# Reading a minibinder's interface, one change at a time

The target is a response regulator transcription factor from Tissierellia, possibly just one domain of it.

Target sequence: MKSKTITIMLADSHPICLYGLKHIIESQENLSVISTARKENDIIEKALLTNPDILIIDPKLNDGDGFKSIRILKERGCKAKIILLLENICSERYMQASKINIEGYILKTAELDKILYSIREVNSGAIFIDENIEKELKHSDECINMSKLENQRLNILSQREFEILRLVASGLRNKTIAEQLYISEKTVKNHLTRIFKKIEVNDRVQATLFAIRAGMI

Starting binder sequence: QSLREEFRMALRQLQNFEDMSPSQQHQSIFQGRLLAYVLRARGVMDEADIRALERLVRRWRRRLRQ

Computed backbone of the complex, before any changes:
């Protein structure tokens, strides 16, 4: 039997990822990258226009959510098999992906030859799941849970306390904070004592780490 | 932008690796691996520079497993 060229579309917000993946994939005689896209609507438009056999997509897009693009493509009858190329994935997103019949799940931490292998497995009708997916689900869920706890503590802070914590996390000293907020340095210290109690930290370094983990900066 | 500029950006990102979110860490490793592959295939950089990038990527990938 004569081998057929597998047509591939790549979707990733990072140009070097598109360029590098195209180079690796096209080093194989039977694989061709026929389209690339970086943005949510371009993915939909180009996949419908070119009808690739496989869409390899990082769903974390700079301008939106690649899962939305996939859902729209499936609703519009796109037959492309989908391989997710993931920075991370949490249990909620994994369940969402399984409900729309995603054929491949590969972590970006995987060896590059695993991407080539998954293309062949998915094209043959198999479902390919990176063996490290379960470990990544646990890790991502733990990070999300810690962030939720920290955001709950932030909700206790008054607007003024939130402002002071943000300035502390930005590296400003109490005197500078006091000047910017038009209050005394003693008032800043009193606020910080209350802030540290509310967010359950013991010192300025811990408060800064808390703010970073909570996404304040 | 040029591949040489991408190389410098990749090194800067990987030098600040521990300050990144987990998602940024995974992305930085992936970009570094792809960039090393492309740089070697294109022949636009000294092999020593490419190997330095590869060593840094491997170092951080190993630490993520811990």
């Amino acid at each position: 039997m004569k081998s057929k060229t597998i047509t591939i579309m790549l979707a990733d917000s990072h140009p070097i990822c598109l360029y590098g993946l195209k180079h690796i994939i096209e080093s194989q005689e039977n694989l061709s990258v026929i389209s690339t896209a970086r943005k949510e609507n371009d993915i939909i438009e180009k996949a419908l226009l070119t009808n690739p056999d496989i869409l390899i997509i990082d769903p974390k897009l700079n301008d939106g959510d690649g899962f939305k693009s996939i859902r729209i493509l499936k609703e519009r009858g796109c037959k492309a098999k989908i391989i997710l190329l993931l920075e991370n994935i949490c249990s909620e997103r994994y369940m969402q992906a399984s409900k729309i019949n995603i054929e491949g799940y590969i972590l970006k931490t995987a060896e590059l030859d695993k991407i080539l292998y998954s293309i062949r497995e998915v094209n043959s009708g198999a479902i390919f799941i990176d063996e490290n997916i379960e470990k990544e689900l646990k890790h991502s869920d733990e990070c999300i849970n810690m962030s939720k706890l920290e955001n709950q503590r932030l909700n206790i802070l008054s607007q003024r306390e939130f402002e002071i914590l943000r300035l502390v996390a930005s590296g400003l000293r109490n005197k500078t904070i006091a000047e910017q907020l038009y209050i005394s340095e003693k008032t800043v210290k009193n606020h910080l004592t209350r802030i540290f109690k509310k967010i359950e930290v013991n010192d300025r370094v811990q408060a800064t780490l808390f703010a970073i983990r909570a996404g304040m900066i | 932008q040029s591949l040489r500029e991408e190389f410098r950006m990749a090194l800067r990102q990987l030098q600040n690796f521990e300050d990144m979110s987990p998602s940024q860490q995974h992305q930085s490793i992936f970009q570094g691996r792809l960039l090393a592959y492309v740089l070697r295939a294109r022949g636009v950089m000294d092999e020593a520079d490419i190997r330095a990038l590869e060593r840094l990527v491997r170092r951080w990938r190993r630490r993520l497993r811990q």

All structures and binding effects here are computed predictions, not laboratory measurements.

## Binder F30->L

Problem: Which direction does predicted binding move with F30->L?

Solution: Downward. In the binder's second helix, F30 nestles among target C17, L21, L85, K108, L112 and I115. With leucine, no reliable pose emerges. This largely hydrophobic pocket probably needs the ring's bulk, so F30 stays.

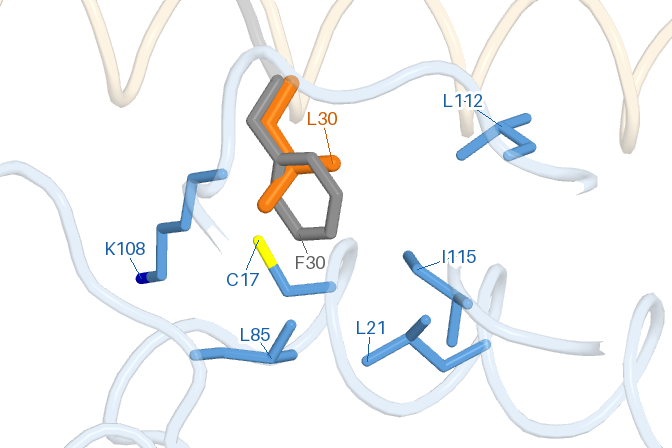
Binder F30->L near target C17, L21, L85 and I115, with the old side chain gray, the new orange and the target's residues blue. These views use one predicted model apiece and draw its polar contacts as dashes; the text counts only contacts that most of the models share.

## Binder Q27->S

Problem: Can you tell whether predicted binding gets worse or better with Q27->S?

Solution: Worse, most likely. Binder Q27, also in the second helix, hydrogen-bonds to target H14 and K108 and touches E87. The mutant's placement is uncertain, but serine may be too short to reach these partners.

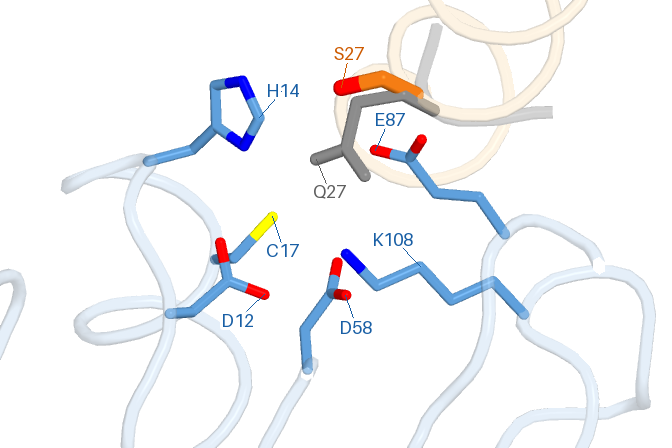
Binder Q27->S near target H14, E87 and K108.

## Binder H26->V

Problem: True or false: relative to the working design, H26->V is predicted to favor binding.

Solution: True, and strongly. Binder H26, in the second helix, hydrogen-bonds to the backbone of target E87 and rests against E87 and T109. Valine gives up that bond but touches both residues and adds K108. A compact nonpolar group seems to fit these loops better, even though binder S23, Q27 and R33 lose some contacts. This mutant becomes the working design.

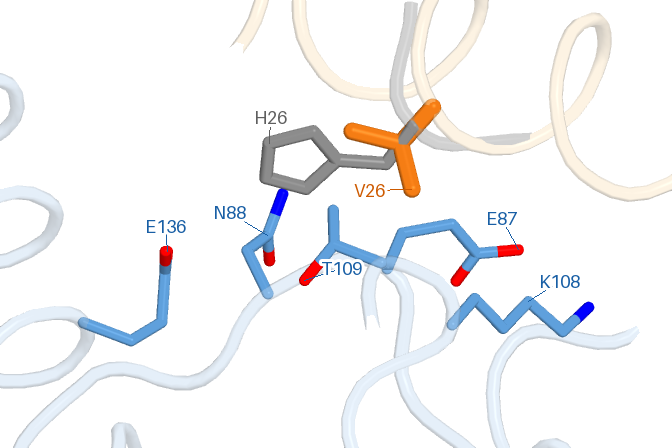
Binder H26->V near target E87, K108 and T109.

## Binder Q27->Y

Problem: Which way does predicted binding move with Q27->Y?

Solution: Steeply downward. The glutamine's hydrogen bonds to target H14 and K108 are at stake again, and the mutant finds no convincing pose. A rigid ring may be too large for this polar site.

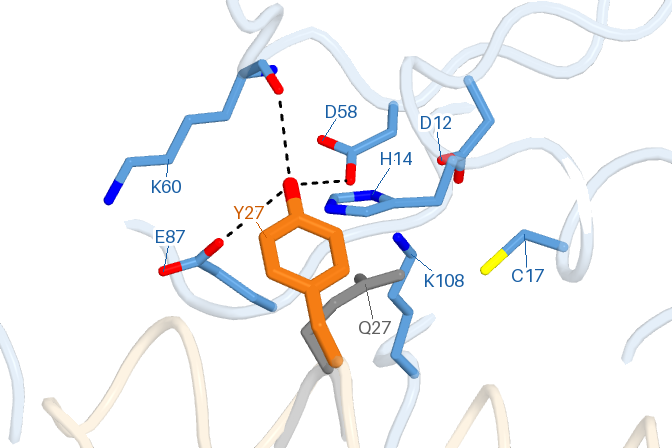
Binder Q27->Y near target H14, K60, E87 and K108.

## Binder R33->Q

Problem: Is binding expected to get worse or better with R33->Q?

Solution: Better, most likely. From the second helix, binder R33 hydrogen-bonds to the backbone of target K108 and A110 and touches L112. Glutamine keeps the A110 bond and the L112 contact. Meanwhile, binder S23 and Q27 gain hydrogen bonds to target E87, though Q27 loses its bond to H14. A neutral amide may sit more comfortably than a charge between this loop and L112. The working design now carries V26 and Q33.

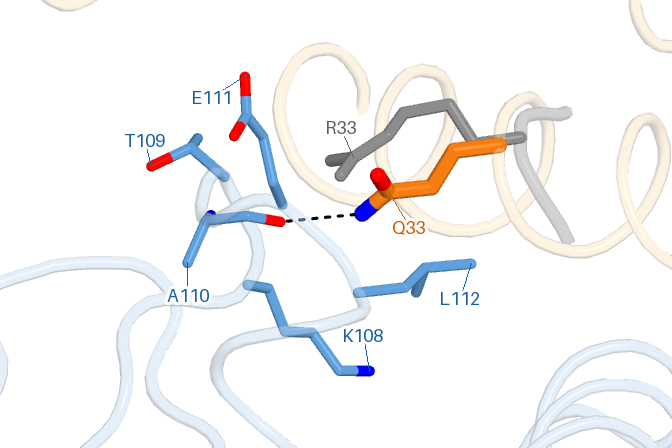
Binder R33->Q near target K108, A110 and L112.

## Binder Q1->M

Problem: True or false: Q1->M would favor binding in the model.

Solution: False; predicted binding is about the same. Neither residue makes lasting contact with the target from the binder's loose N-terminal end, so Q1 stays.

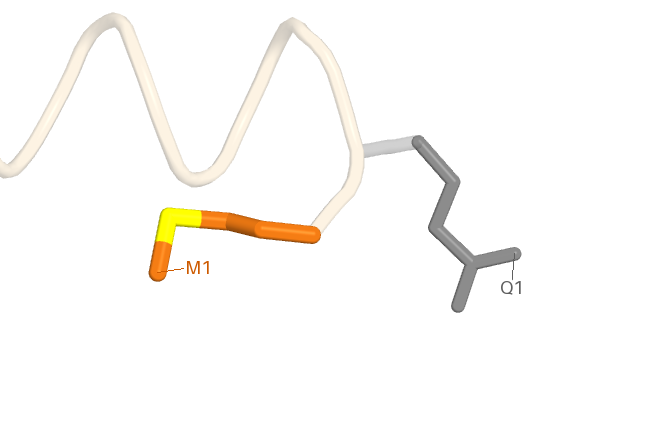
Binder Q1->M, with the old binder laid onto the new pose and no target residue close enough to draw.

## Binder R61->F

Problem: In which direction does computed binding shift with R61->F?

Solution: Sharply downward. Binder R61, in the third helix, hydrogen-bonds to the backbone of target T109 and lies against T109 and E111. Phenylalanine touches both, plus A110, but cannot make that bond, and binder Q33 also loses its bond to target A110. Nonpolar contact appears to be a poor substitute for backbone hydrogen bonds here.

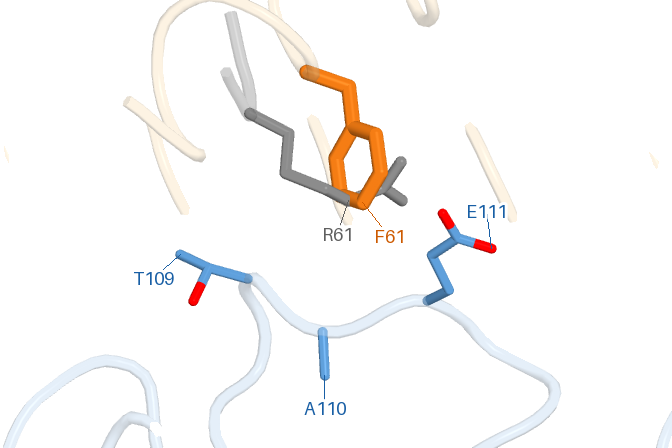
Binder R61->F near target T109, A110 and E111.

## Binder Q33->K

Problem: Can you say whether predicted binding gets worse or better with Q33->K?

Solution: Much worse, most likely. Lysine keeps the hydrogen bond to the backbone of target A110 but loses contact with L112, and binder S23 and Q27 no longer bond to target E87. Since glutamine outdoes both arginine and lysine, positive charge seems unwelcome here, perhaps because target K108 is nearby.

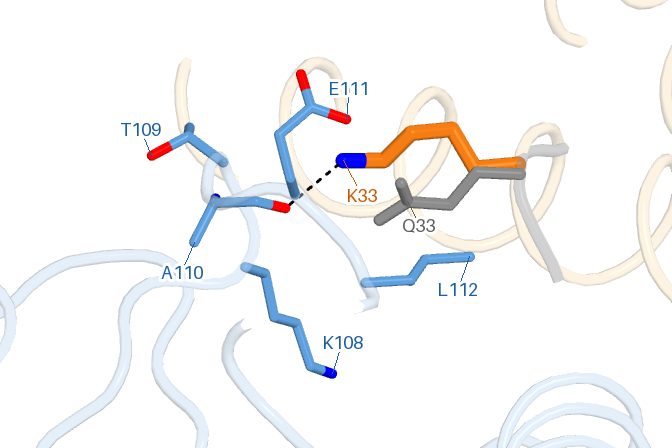
Binder Q33->K near target K108, A110 and L112.

## Binder Q27->V

Problem: True or false: compared with the working design, Q27->V is expected to favor binding.

Solution: False; it is predicted to disfavor binding. Binder Q27 now hydrogen-bonds to target E87 and K108. Valine touches target H14 and E87, but its side chain cannot form hydrogen bonds. Together with serine and tyrosine, this suggests the site wants glutamine's combination of reach, flexibility and polarity.

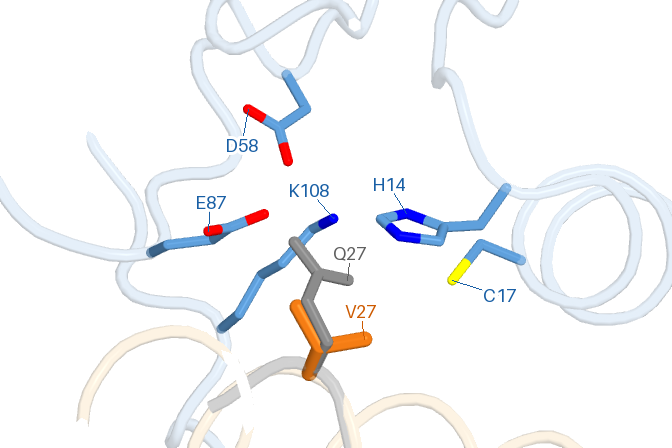
Binder Q27->V near target H14, E87 and K108.

## Binder R65->Y

Problem: Which direction does modelled binding take with R65->Y?

Solution: Downward. Near the end of the third helix, binder R65 only grazes target T109, A110, E111 and N132. Tyrosine settles against target L107, T109 and N132 and hydrogen-bonds to T109, while binder R61 loses its packing against T109. The added contact may not make up for removing a positive charge near acidic E111.

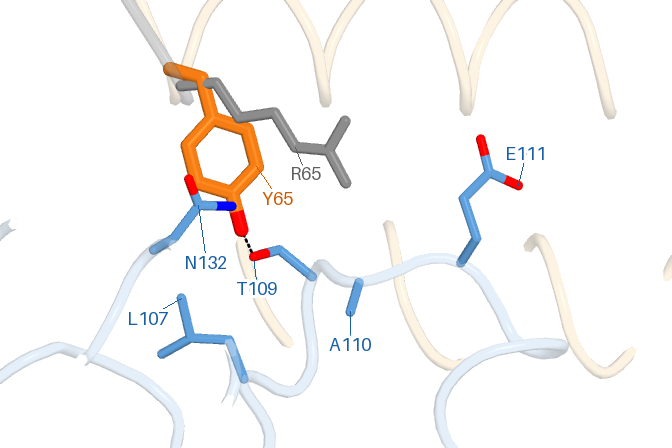
Binder R65->Y near target L107, T109, E111 and N132.

## Binder L35->F

Problem: Does predicted binding get worse or better with L35->F?

Solution: Worse, most likely. At this second-helix position, leucine and phenylalanine alike merely brush target I16. The contacts do not explain the decline.

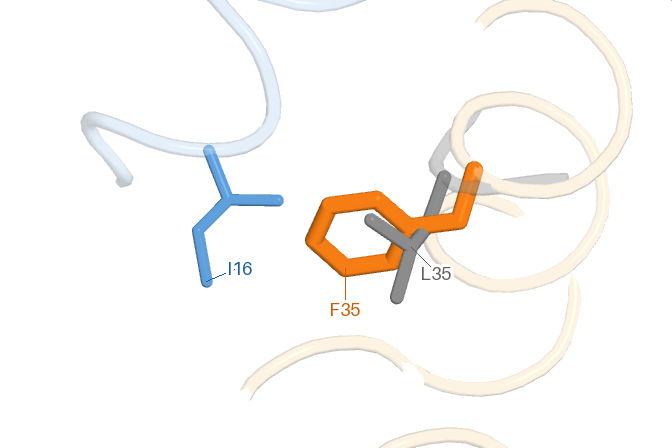
Binder L35->F near target I16.

## Binder L35->N

Problem: True or false: the model would favor binding with L35->N.

Solution: False; predicted binding falls a long way, and the mutant has no dependable pose. Leucine's faint contact with target I16 hardly accounts for that. It may instead support the binder's own fold, as asparagine is polar and a poor helix former.

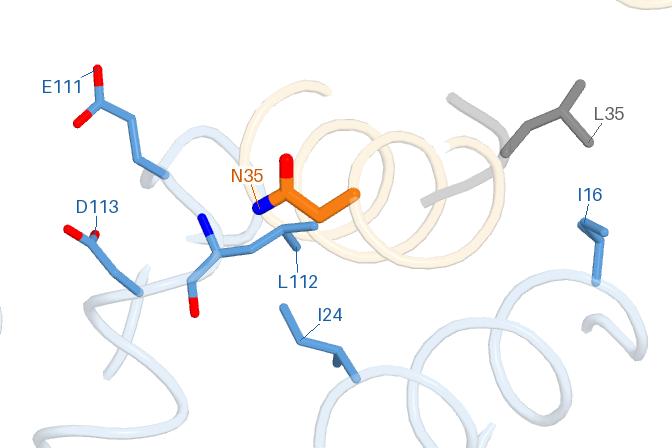
Binder L35->N near target I16, with the mutant laid onto the earlier design's pose.

## Binder R42->E

Problem: Which way does predicted binding go with R42->E?

Solution: Nowhere; it stays about flat. Late in the second helix, binder R42 hydrogen-bonds to target Y19. Glutamate bonds to Y19 too, and adds H23. Either charge apparently serves, so the working design keeps R42.

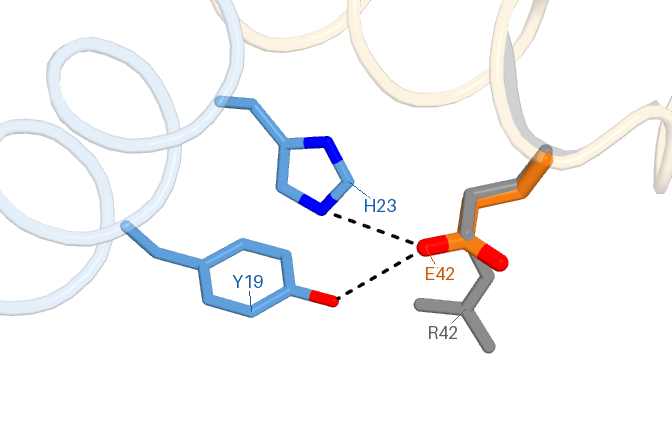
Binder R42->E near target Y19 and H23.

## Binder R65->F

Problem: Can you tell whether computed binding gets worse or better with R65->F?

Solution: Far worse, most likely. Phenylalanine replaces arginine's glancing contacts by leaning on target L107, T109 and N132, as tyrosine does, but without the hydrogen bond to T109. Both rings remove the charge, and tyrosine's hydroxyl may soften the cost.

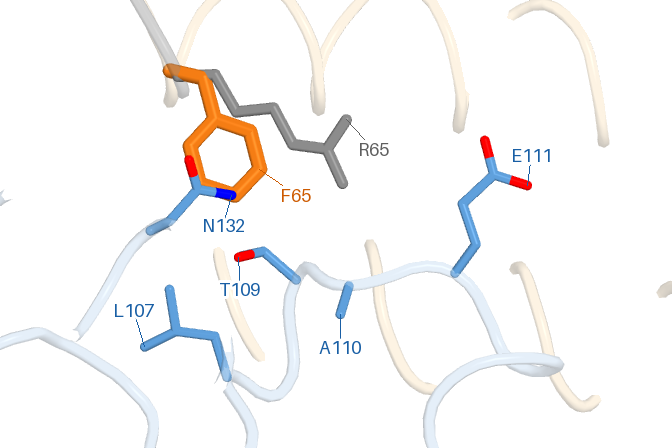
Binder R65->F near target L107, T109, E111 and N132.

## Binder M20->L

Problem: True or false: relative to the working design, M20->L is predicted to favor binding.

Solution: True. Yet neither residue keeps steady contact with the target from this binder loop. Elsewhere, binder R65 gains a salt bridge with target E111, and binder R61 stops resting against T109. The benefit is presumably indirect, perhaps through how the helices sit. The change is kept.

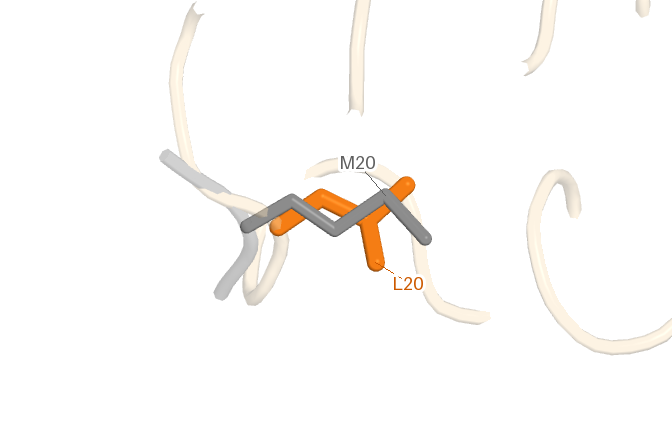
Binder M20->L, with no target residue close enough to draw.

## What this target wants

The best design combines H26->V, R33->Q and M20->L. It is predicted to bind far better than the starting binder, with a confidently modelled interface.

Final binder sequence: QSLREEFRMALRQLQNFEDLSPSQQVQSIFQGQLLAYVLRARGVMDEADIRALERLVRRWRRRLRQ

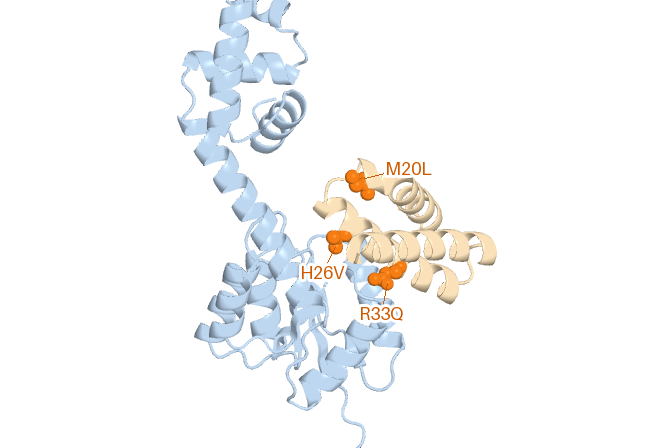
The final complex, with the target pale blue, the binder pale orange and the side chains that differ from the start as orange spheres.

The predictions favor a hydrophobic center on the binder's second helix. Binder F30 supplies an aromatic ring against target C17, L21 and I115, and L34 adjoins it against target C17, G20, L21 and L112. Binder Q31, Y37, V38 and A41 extend the contact along the target helix from I16 to I24, though these, like L34, go untested.

Against the target's loops, the predictions favor a compact nonpolar valine at binder position 26, glutamine at 27 for target E87 and K108, and neutral glutamine at 33 for the backbone of target A110. Binder S23 adds hydrogen bonds to target K60 and E87. Arginine suits binder positions 61 and 65, reaching the target's T109 backbone and E111 respectively. Leucine is preferred at binder positions 20 and 35 despite little or no target contact, while 1 and 42 tolerate the changes tried.

The predictions argue against shrinking binder F30, replacing Q27 or L35, placing positive charge at 33, or putting aromatic rings at 61 or 65, even where a ring touches more of the target.